# Side-chain substitutions in an antibody Fv against the Cro/Cl protein

The target is the Cro/Cl protein: MAETLRTHRERAKLTQKEVAEMIGVTPNTINNWEKDSSNLKDFYTKKFMEIYKVTYDDIFLGKEHRISVPLLNKHAS

The starting Fv, with heavy chain (HC) and light chain (LC) each numbered sequentially: VH: QVQLVQSGAEVKKPGASVKVSCKAFGYTSTRYFMHWVRQAPGQGLEWVGWIFDFIGLPNYAQKFQGRVTMTRDTSISTAYMELSRLRSDDTAVYYCARADGDHSVIDIWGQGTMVTVSS VL: DIQMTQSPSSVSASVGDRVTIACRASESVENYLNWYQQRPGKAPQLLIYAASSLQSGVPSRFSGSGSGTDFTLTINSLQPEDFATYYCQQGRFLPKTFGGGTKLEIK

Folding the sequences together gives this model.
């Protein structure tokens, strides 16, 4: 149900550069937030919700690498 | 090469609205930000906002929030800026502008549309 | 909003002179700094992007330098066609903001 910022962006078929421009930050900032969204401010979370057309509960807030193994193994059985 | 052609000059009374069009000619994708920038007579450049054509999402400078609406019609490669409740200090040349290609740096400008607000 | 301060507001110079125009941002904009030339009655034209990269077709007498908050546009060997107003613009943050402009007058 909750998915990473990267997954939402890729589903929307947007580049990091395009999202950075929409939010008013740099592409490097988007890349860093995609790797670790743990401390993402509510102001920016709401911008992602608007851009990706998702709700707060649809967004995973945390370090991306910590979820990759469970997501992969979830469908391996 | 992409060219931007804007609608003609407008004369309006205070309180009215104006809608300026900006048509792109040449090969373009929808993956671009169309910016609107205005310049009052004898003054500098002021960013009004942009619309991202691909998803139709606009962003406005706070000064214009609530009075400006930016839209587009992808089928005719045309962006629009509408400014309501016009005041005399809205008198300016309004430019549409965008990047050439898919990068974010503005380098293609329309010819400008003079909007005059006078009683 | 990021305030962009240009100096001087105007400058008079002779053909062949070197002219330097300064632009200061109220916060770091890294290298997301562009320079535009606007001739009277015309739309602005891009000169420099990414602080120091020369746009295609722009003469090499134009150069840009700086990063972070302090930026400079330099015109070496000023030509009569360089009579114009010059604007810096930051592209890192929303809203996009321009400097107040520098009017270059040929003596």

All structures and binding effects described here are computed predictions, which only experiments could confirm.

## 1. LC arginine 92 to aspartate

The first design changes LC arginine 92 to aspartate in CDR-L3, and the predicted effect is neutral. Arginine rests against target Thr26, whereas aspartate only grazes the target loop from Gly24 to Thr26. Elsewhere, HC Leu57 gains contact with target Met22. Tolerance of a charge reversal suggests that charge matters little at this position. The starting Fv remains the parent sequence, the best so far and the basis for comparison.

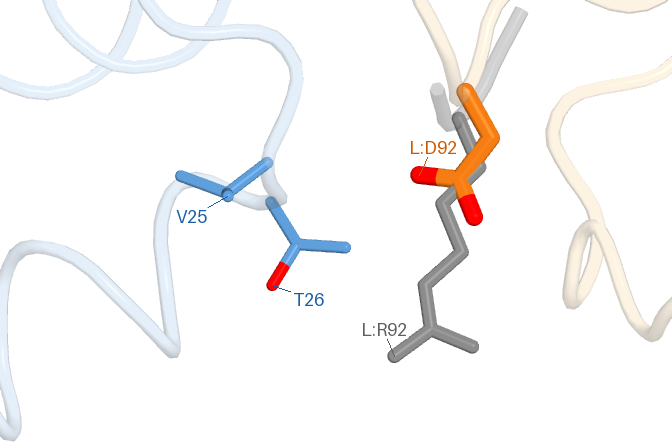
LC arginine 92 to aspartate near target Val25 and Thr26, with the old side chain gray, the new one orange and target residues blue. Only one of the repeated predictions is pictured each time, with dashes for its possible hydrogen bonds; the text goes by what most predictions agree on, which may be fewer bonds.

## 2. HC glycine 101 to serine

Changing HC glycine 101 to serine in CDR-H3 has a large positive predicted effect. Glycine makes no lasting contact with the target, but serine packs against Glu18, on a target helix, and forms a hydrogen bond with it. A small hydroxyl donor suits a carboxylate, and these new contacts probably account for the gain. This design becomes the parent sequence.

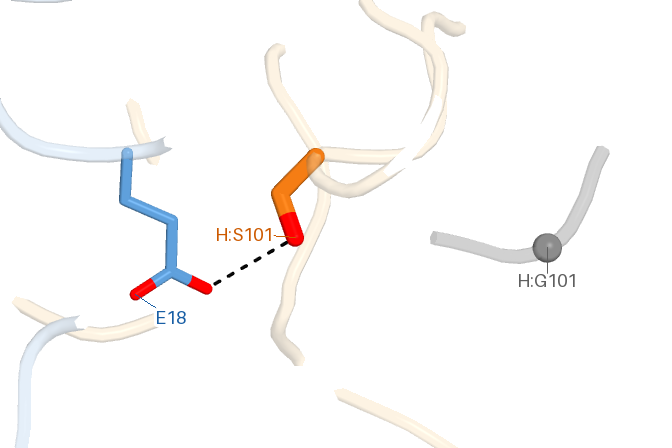
HC glycine 101 to serine beside target Glu18, with the old binder overlaid on the new pose.

## 3. LC lysine 96 to asparagine

The calculation strongly disfavors LC lysine 96 to asparagine in CDR-L3. Lysine forms a salt bridge with target Glu21, which the shorter, uncharged asparagine hardly reaches. Loss of the charge pair is the likely cost, and Lys96 stays.

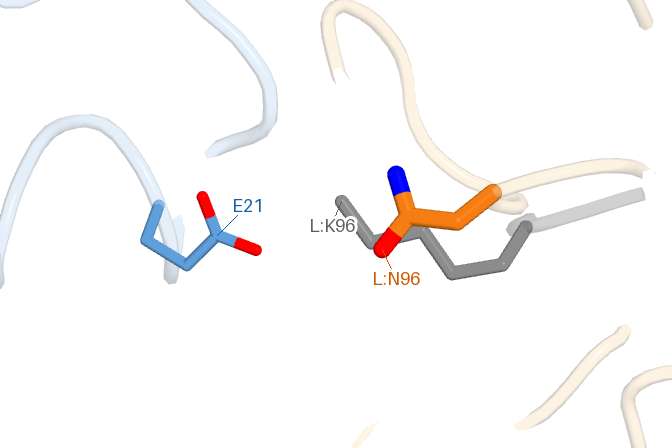
LC lysine 96 to asparagine beside target Glu21.

## 4. HC serine 101 to aspartate

For HC serine 101 to aspartate, the predicted effect is negative. Serine's hydrogen bond and packing with target Glu18 both disappear, and aspartate finds no stable partner. Its carboxylate cannot replace the hydroxyl as a donor and may be repelled by the glutamate. The parent sequence keeps serine.

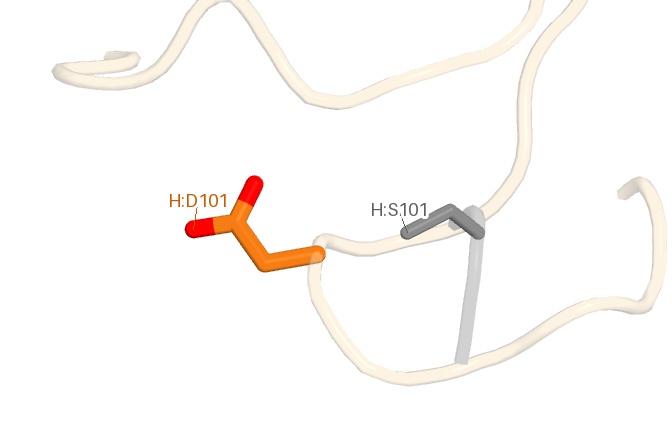
HC serine 101 to aspartate, with the old binder overlaid on the new pose and no target residue near enough to draw.

## 5. HC phenylalanine 52 to tyrosine

In CDR-H2, HC phenylalanine 52 to tyrosine is strongly disfavored. Both rings lie against target Glu18 and Met22, and tyrosine even adds a hydrogen bond to Glu18, so the contacts do not explain the loss. One possibility is that fitting a hydroxyl here, and stripping away its water, costs more than the bond returns. Phe52 is retained.

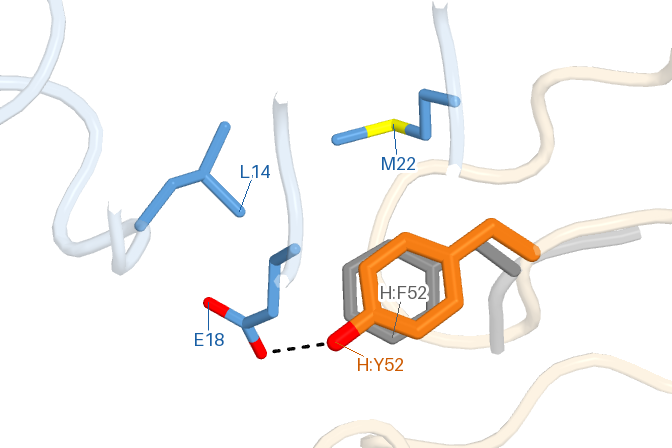
HC phenylalanine 52 to tyrosine among target Leu14, Glu18 and Met22.

## 6. HC serine 104 to glycine

The substitution of HC serine 104 to glycine in CDR-H3 is favored by the calculation. Either residue makes only marginal contact with target Glu21, and the differences appear elsewhere. HC Arg31 gains packing against target Glu18, while HC Ser101 gains packing against target Lys17 and loses its hydrogen bond to Glu18. Glycine's small size and backbone freedom may let the loop settle more comfortably. This design is the new parent sequence.

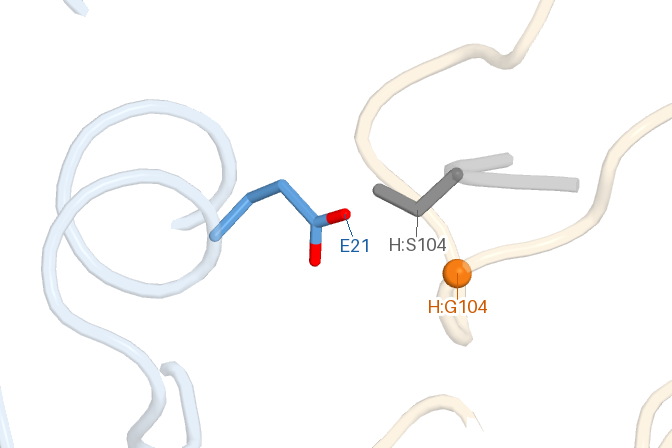
HC serine 104 to glycine near target Glu21.

## 7. HC phenylalanine 52 to tryptophan

A large negative effect is predicted for HC phenylalanine 52 to tryptophan. Phenylalanine sits against target Glu18 and Met22, but the tryptophan design yields no reliable model of the complex, so its contacts cannot be read. The double ring may be too bulky for the space. The parent sequence is unchanged.

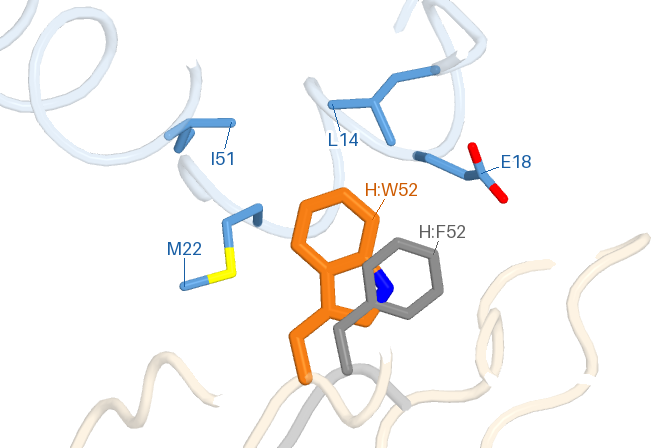
HC phenylalanine 52 to tryptophan with target Leu14, Glu18, Met22 and Ile51.

## 8. HC phenylalanine 54 to tyrosine

Changing HC phenylalanine 54 to tyrosine in CDR-H2 is neither favored nor disfavored. Phenylalanine covers target loop residues Lys13 and Leu14. Tyrosine keeps the Leu14 contact, gives up packing with Lys13 and hydrogen-bonds to the backbone of target Ala12. The exchange appears to be an even one, and Phe54 stays.

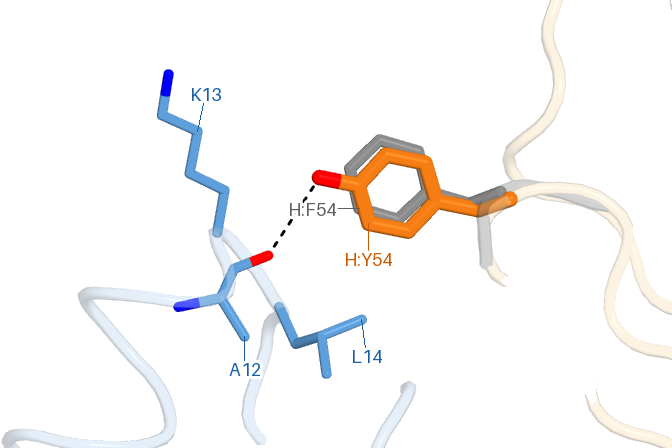
HC phenylalanine 54 to tyrosine beside target Ala12, Lys13 and Leu14.

## 9. HC phenylalanine 33 to histidine

With HC phenylalanine 33 to histidine in CDR-H1, the predicted effect is strongly negative. The phenyl ring presses against Glu21 and Met22 on the target helix, whereas the histidine design cannot be placed with confidence. A smaller, more polar ring is plausibly a poor partner for methionine and the nonpolar stem of glutamate. The substitution is dropped.

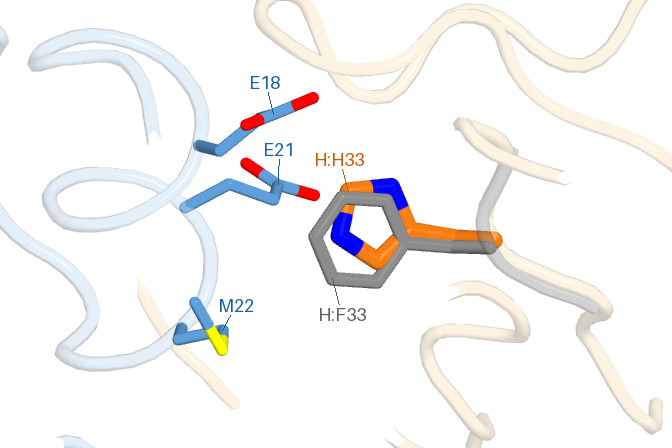
HC phenylalanine 33 to histidine with target Glu18, Glu21 and Met22, the variant overlaid on the earlier design's pose.

## 10. LC leucine 94 to glutamine

The calculation is indifferent to LC leucine 94 to glutamine in CDR-L3. Leucine lies against target Gly24, while glutamine instead hydrogen-bonds to the backbone of target Glu21. Exposed backbone offers both a packing surface and polar groups, and here one interaction seems to stand in for the other. Leu94 remains.

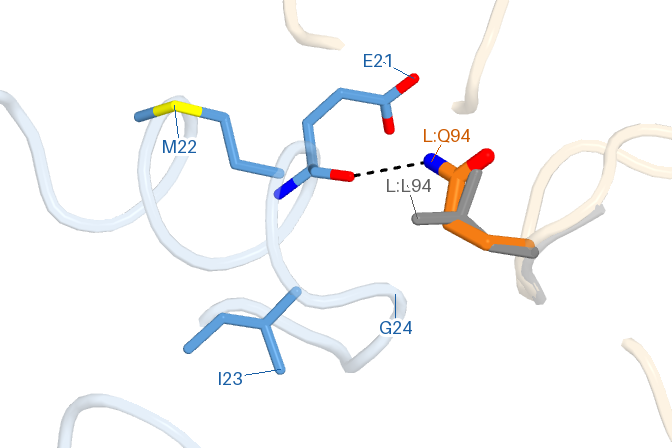
LC leucine 94 to glutamine alongside target Glu21 through Gly24.

## 11. HC phenylalanine 33 to leucine

The design carrying HC phenylalanine 33 to leucine is heavily disfavored. Where phenylalanine contacts target Glu21 and Met22, leucine gives no dependable bound structure. Since leucine is also nonpolar, hydrophobicity alone seems insufficient, and the broad, flat shape of the ring probably matters too. The parent sequence stands.

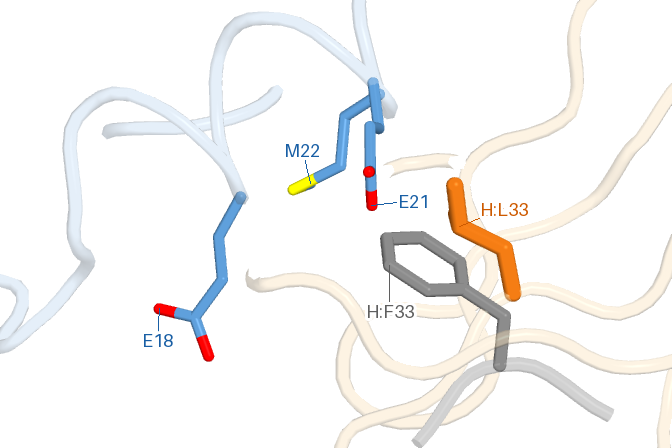
HC phenylalanine 33 to leucine with target Glu18, Glu21 and Met22.

## 12. HC phenylalanine 54 to tryptophan

Enlarging HC phenylalanine 54 to tryptophan has a strongly negative predicted effect. Tryptophan still meets target Lys13 and Leu14, but HC Arg31 loses its packing against target Glu18. The larger ring may disturb its surroundings in a way that tyrosine does not, although the contacts only partly explain so large a loss. Phe54 is kept.

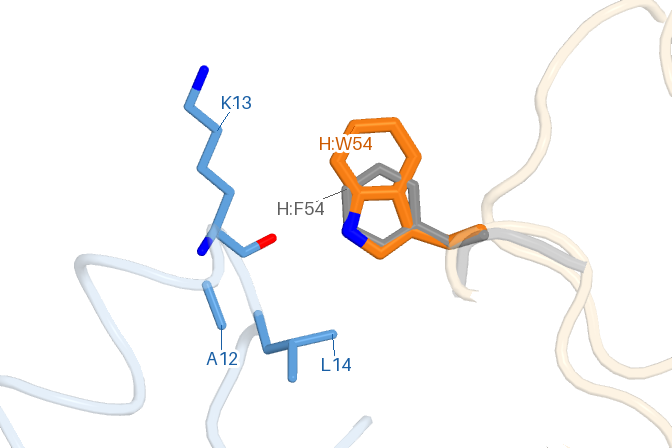
HC phenylalanine 54 to tryptophan beside target Ala12, Lys13 and Leu14.

## 13. HC phenylalanine 52 to tyrosine, with HC Gly104 present

Made in the parent sequence that now contains HC Gly104, HC phenylalanine 52 to tyrosine is disfavored, though less severely than in design 5. Tyrosine again preserves packing with target Glu18 and Met22 and adds a hydrogen bond to Glu18. The penalty remains unexplained by the contacts, but both backgrounds show that an extra hydrogen bond need not improve a design. Phenylalanine stays.

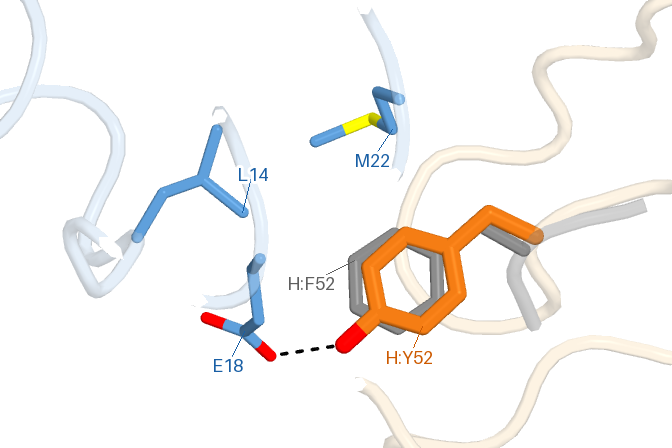
HC phenylalanine 52 to tyrosine with target Leu14, Glu18 and Met22.

## 14. HC phenylalanine 33 to tyrosine

The calculation strongly disfavors HC phenylalanine 33 to tyrosine. The original ring packs against target Glu21 and Met22, and adding just a hydroxyl leaves the bound arrangement uncertain. Together with histidine and leucine, this suggests a site that selects for both the shape and the nonpolar character of phenylalanine, which is retained.

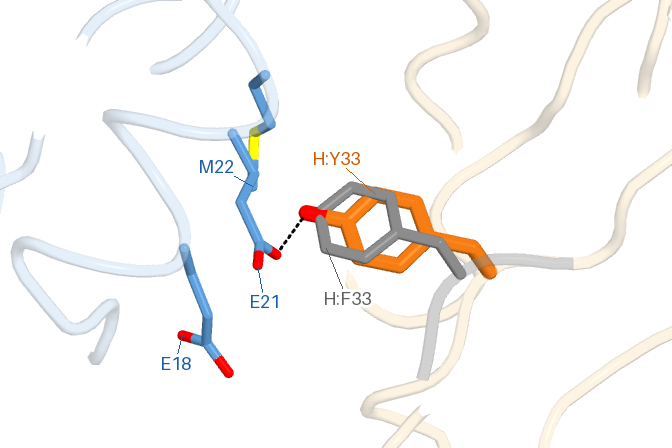
HC phenylalanine 33 to tyrosine with target Glu18, Glu21 and Met22.

## 15. LC leucine 94 to isoleucine

Essentially no change is predicted for LC leucine 94 to isoleucine. Both isomers rest on target Gly24, so moving the branch point preserves the contact. As the glutamine design also suggests, this position seems undemanding about side-chain shape. The parent sequence keeps leucine.

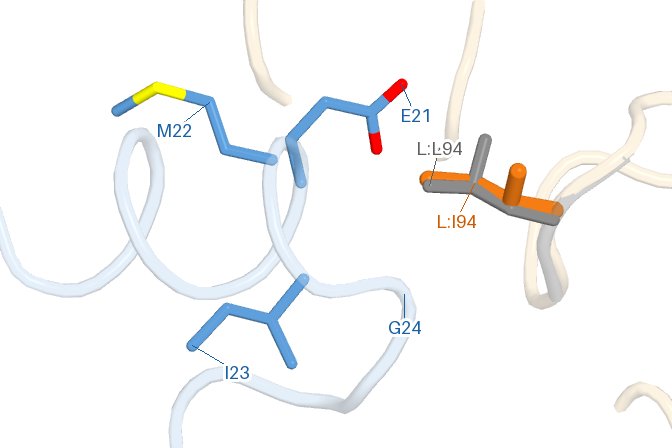
LC leucine 94 to isoleucine alongside target Glu21 through Gly24.

## 16. HC phenylalanine 52 to aspartate

For HC phenylalanine 52 to aspartate, the predicted effect is large and negative. The ring that contacts target Glu18 and Met22 is gone, and no trustworthy complex emerges. Aspartate probably suffers both from lost nonpolar surface and from bringing negative charge near Glu18. With tyrosine and tryptophan also disfavored, the site appears closely matched to phenylalanine, which stays.

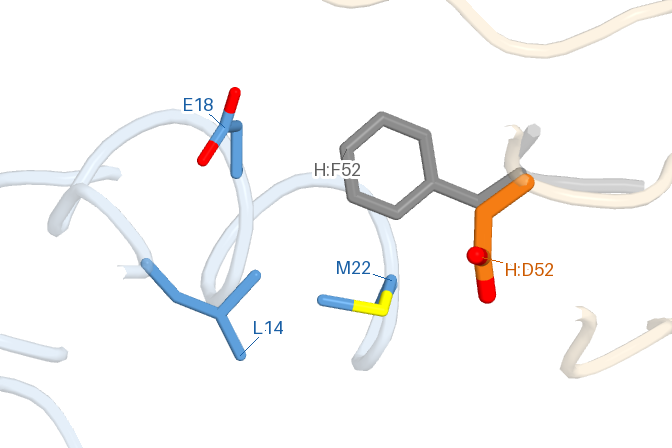
HC phenylalanine 52 to aspartate with target Leu14, Glu18 and Met22, the variant overlaid on the earlier design's pose.

## 17. LC arginine 92 to leucine

Changing LC arginine 92 to leucine has a positive predicted effect. In the current parent sequence, arginine only skims target Gly24, Val25 and Thr26, whereas leucine packs against Val25 and Thr26. A nonpolar side chain suits valine and the methyl group of threonine, which may explain why leucine helps where aspartate makes no difference. This design becomes the parent sequence.

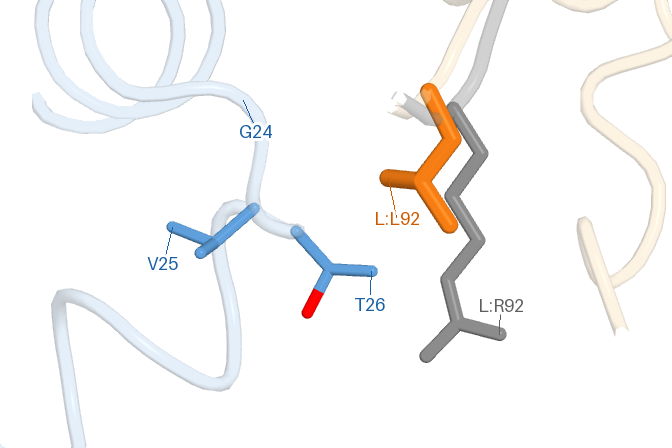
LC arginine 92 to leucine beside target Gly24, Val25 and Thr26.

## 18. LC phenylalanine 93 to threonine

In CDR-L3, LC phenylalanine 93 to threonine is neutral in the calculation. Both residues merely brush target Gly24, so the ring seems to contribute little. Neighboring LC Leu92 loses its packing with target Thr26, without an evident net penalty. The substitution is not carried forward.

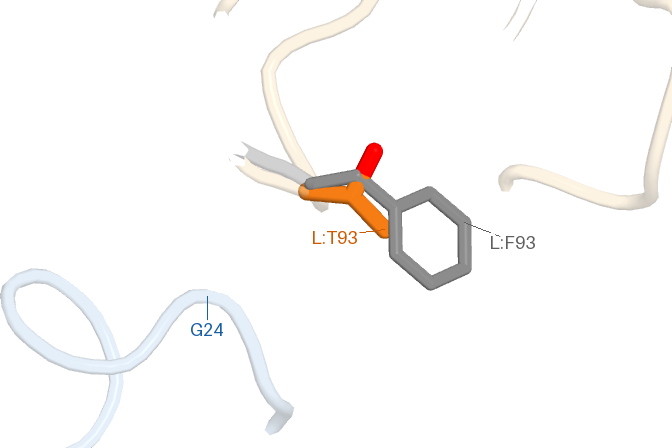
LC phenylalanine 93 to threonine near target Gly24.

## The resulting Fv and what the target wants

Design 17 is the best overall and is strongly favored over the start by the calculation. It combines HC glycine 101 to serine, HC serine 104 to glycine and LC arginine 92 to leucine, and its interface is modelled with confidence.

Its sequence is: VH: QVQLVQSGAEVKKPGASVKVSCKAFGYTSTRYFMHWVRQAPGQGLEWVGWIFDFIGLPNYAQKFQGRVTMTRDTSISTAYMELSRLRSDDTAVYYCARADSDHGVIDIWGQGTMVTVSS VL: DIQMTQSPSSVSASVGDRVTIACRASESVENYLNWYQQRPGKAPQLLIYAASSLQSGVPSRFSGSGSGTDFTLTINSLQPEDFATYYCQQGLFLPKTFGGGTKLEIK

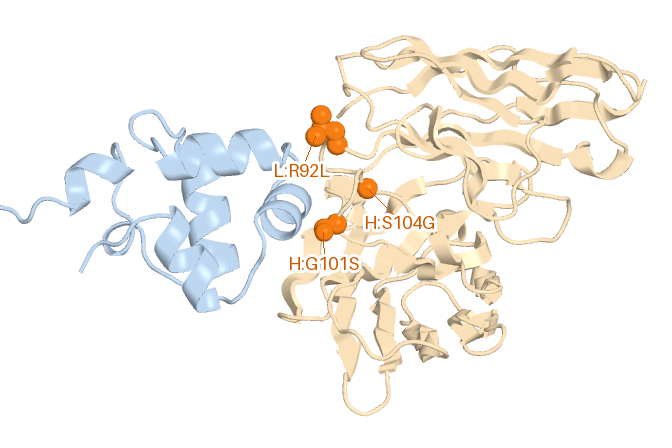
The whole final complex, with the target pale blue, the binder pale orange and side chains that differ from the start as orange spheres.

The predictions favor a binder that surrounds target Met22 with nonpolar side chains. HC Phe33 and Phe52 are central, and every replacement tried at either is disfavored. HC Trp50 and Ile55 also contact Met22, and HC Leu57 lies against target Glu50 and Ile51, though these positions are untested.

For the glutamates on the same target helix as Met22, the predictions favor complementary partners. LC Lys96 supplies a long, positive side chain for Glu21. Glu18 meets the small, neutral HC Ser101 and forms a salt bridge with the untested HC Arg31. Glycine is preferred to serine at HC 104, probably through an indirect effect.

At the target loops, the calculation favors leucine at LC 92 against Val25 and Thr26, and phenylalanine or tyrosine at HC 54 against Leu14. LC 93 and 94 tolerate the substitutions tried.

The predictions argue against acidic side chains near target Glu18, loss of the salt bridge to Glu21, tryptophan at HC 52 or 54, and an added hydroxyl at HC 33 or 52, even where it makes a new hydrogen bond.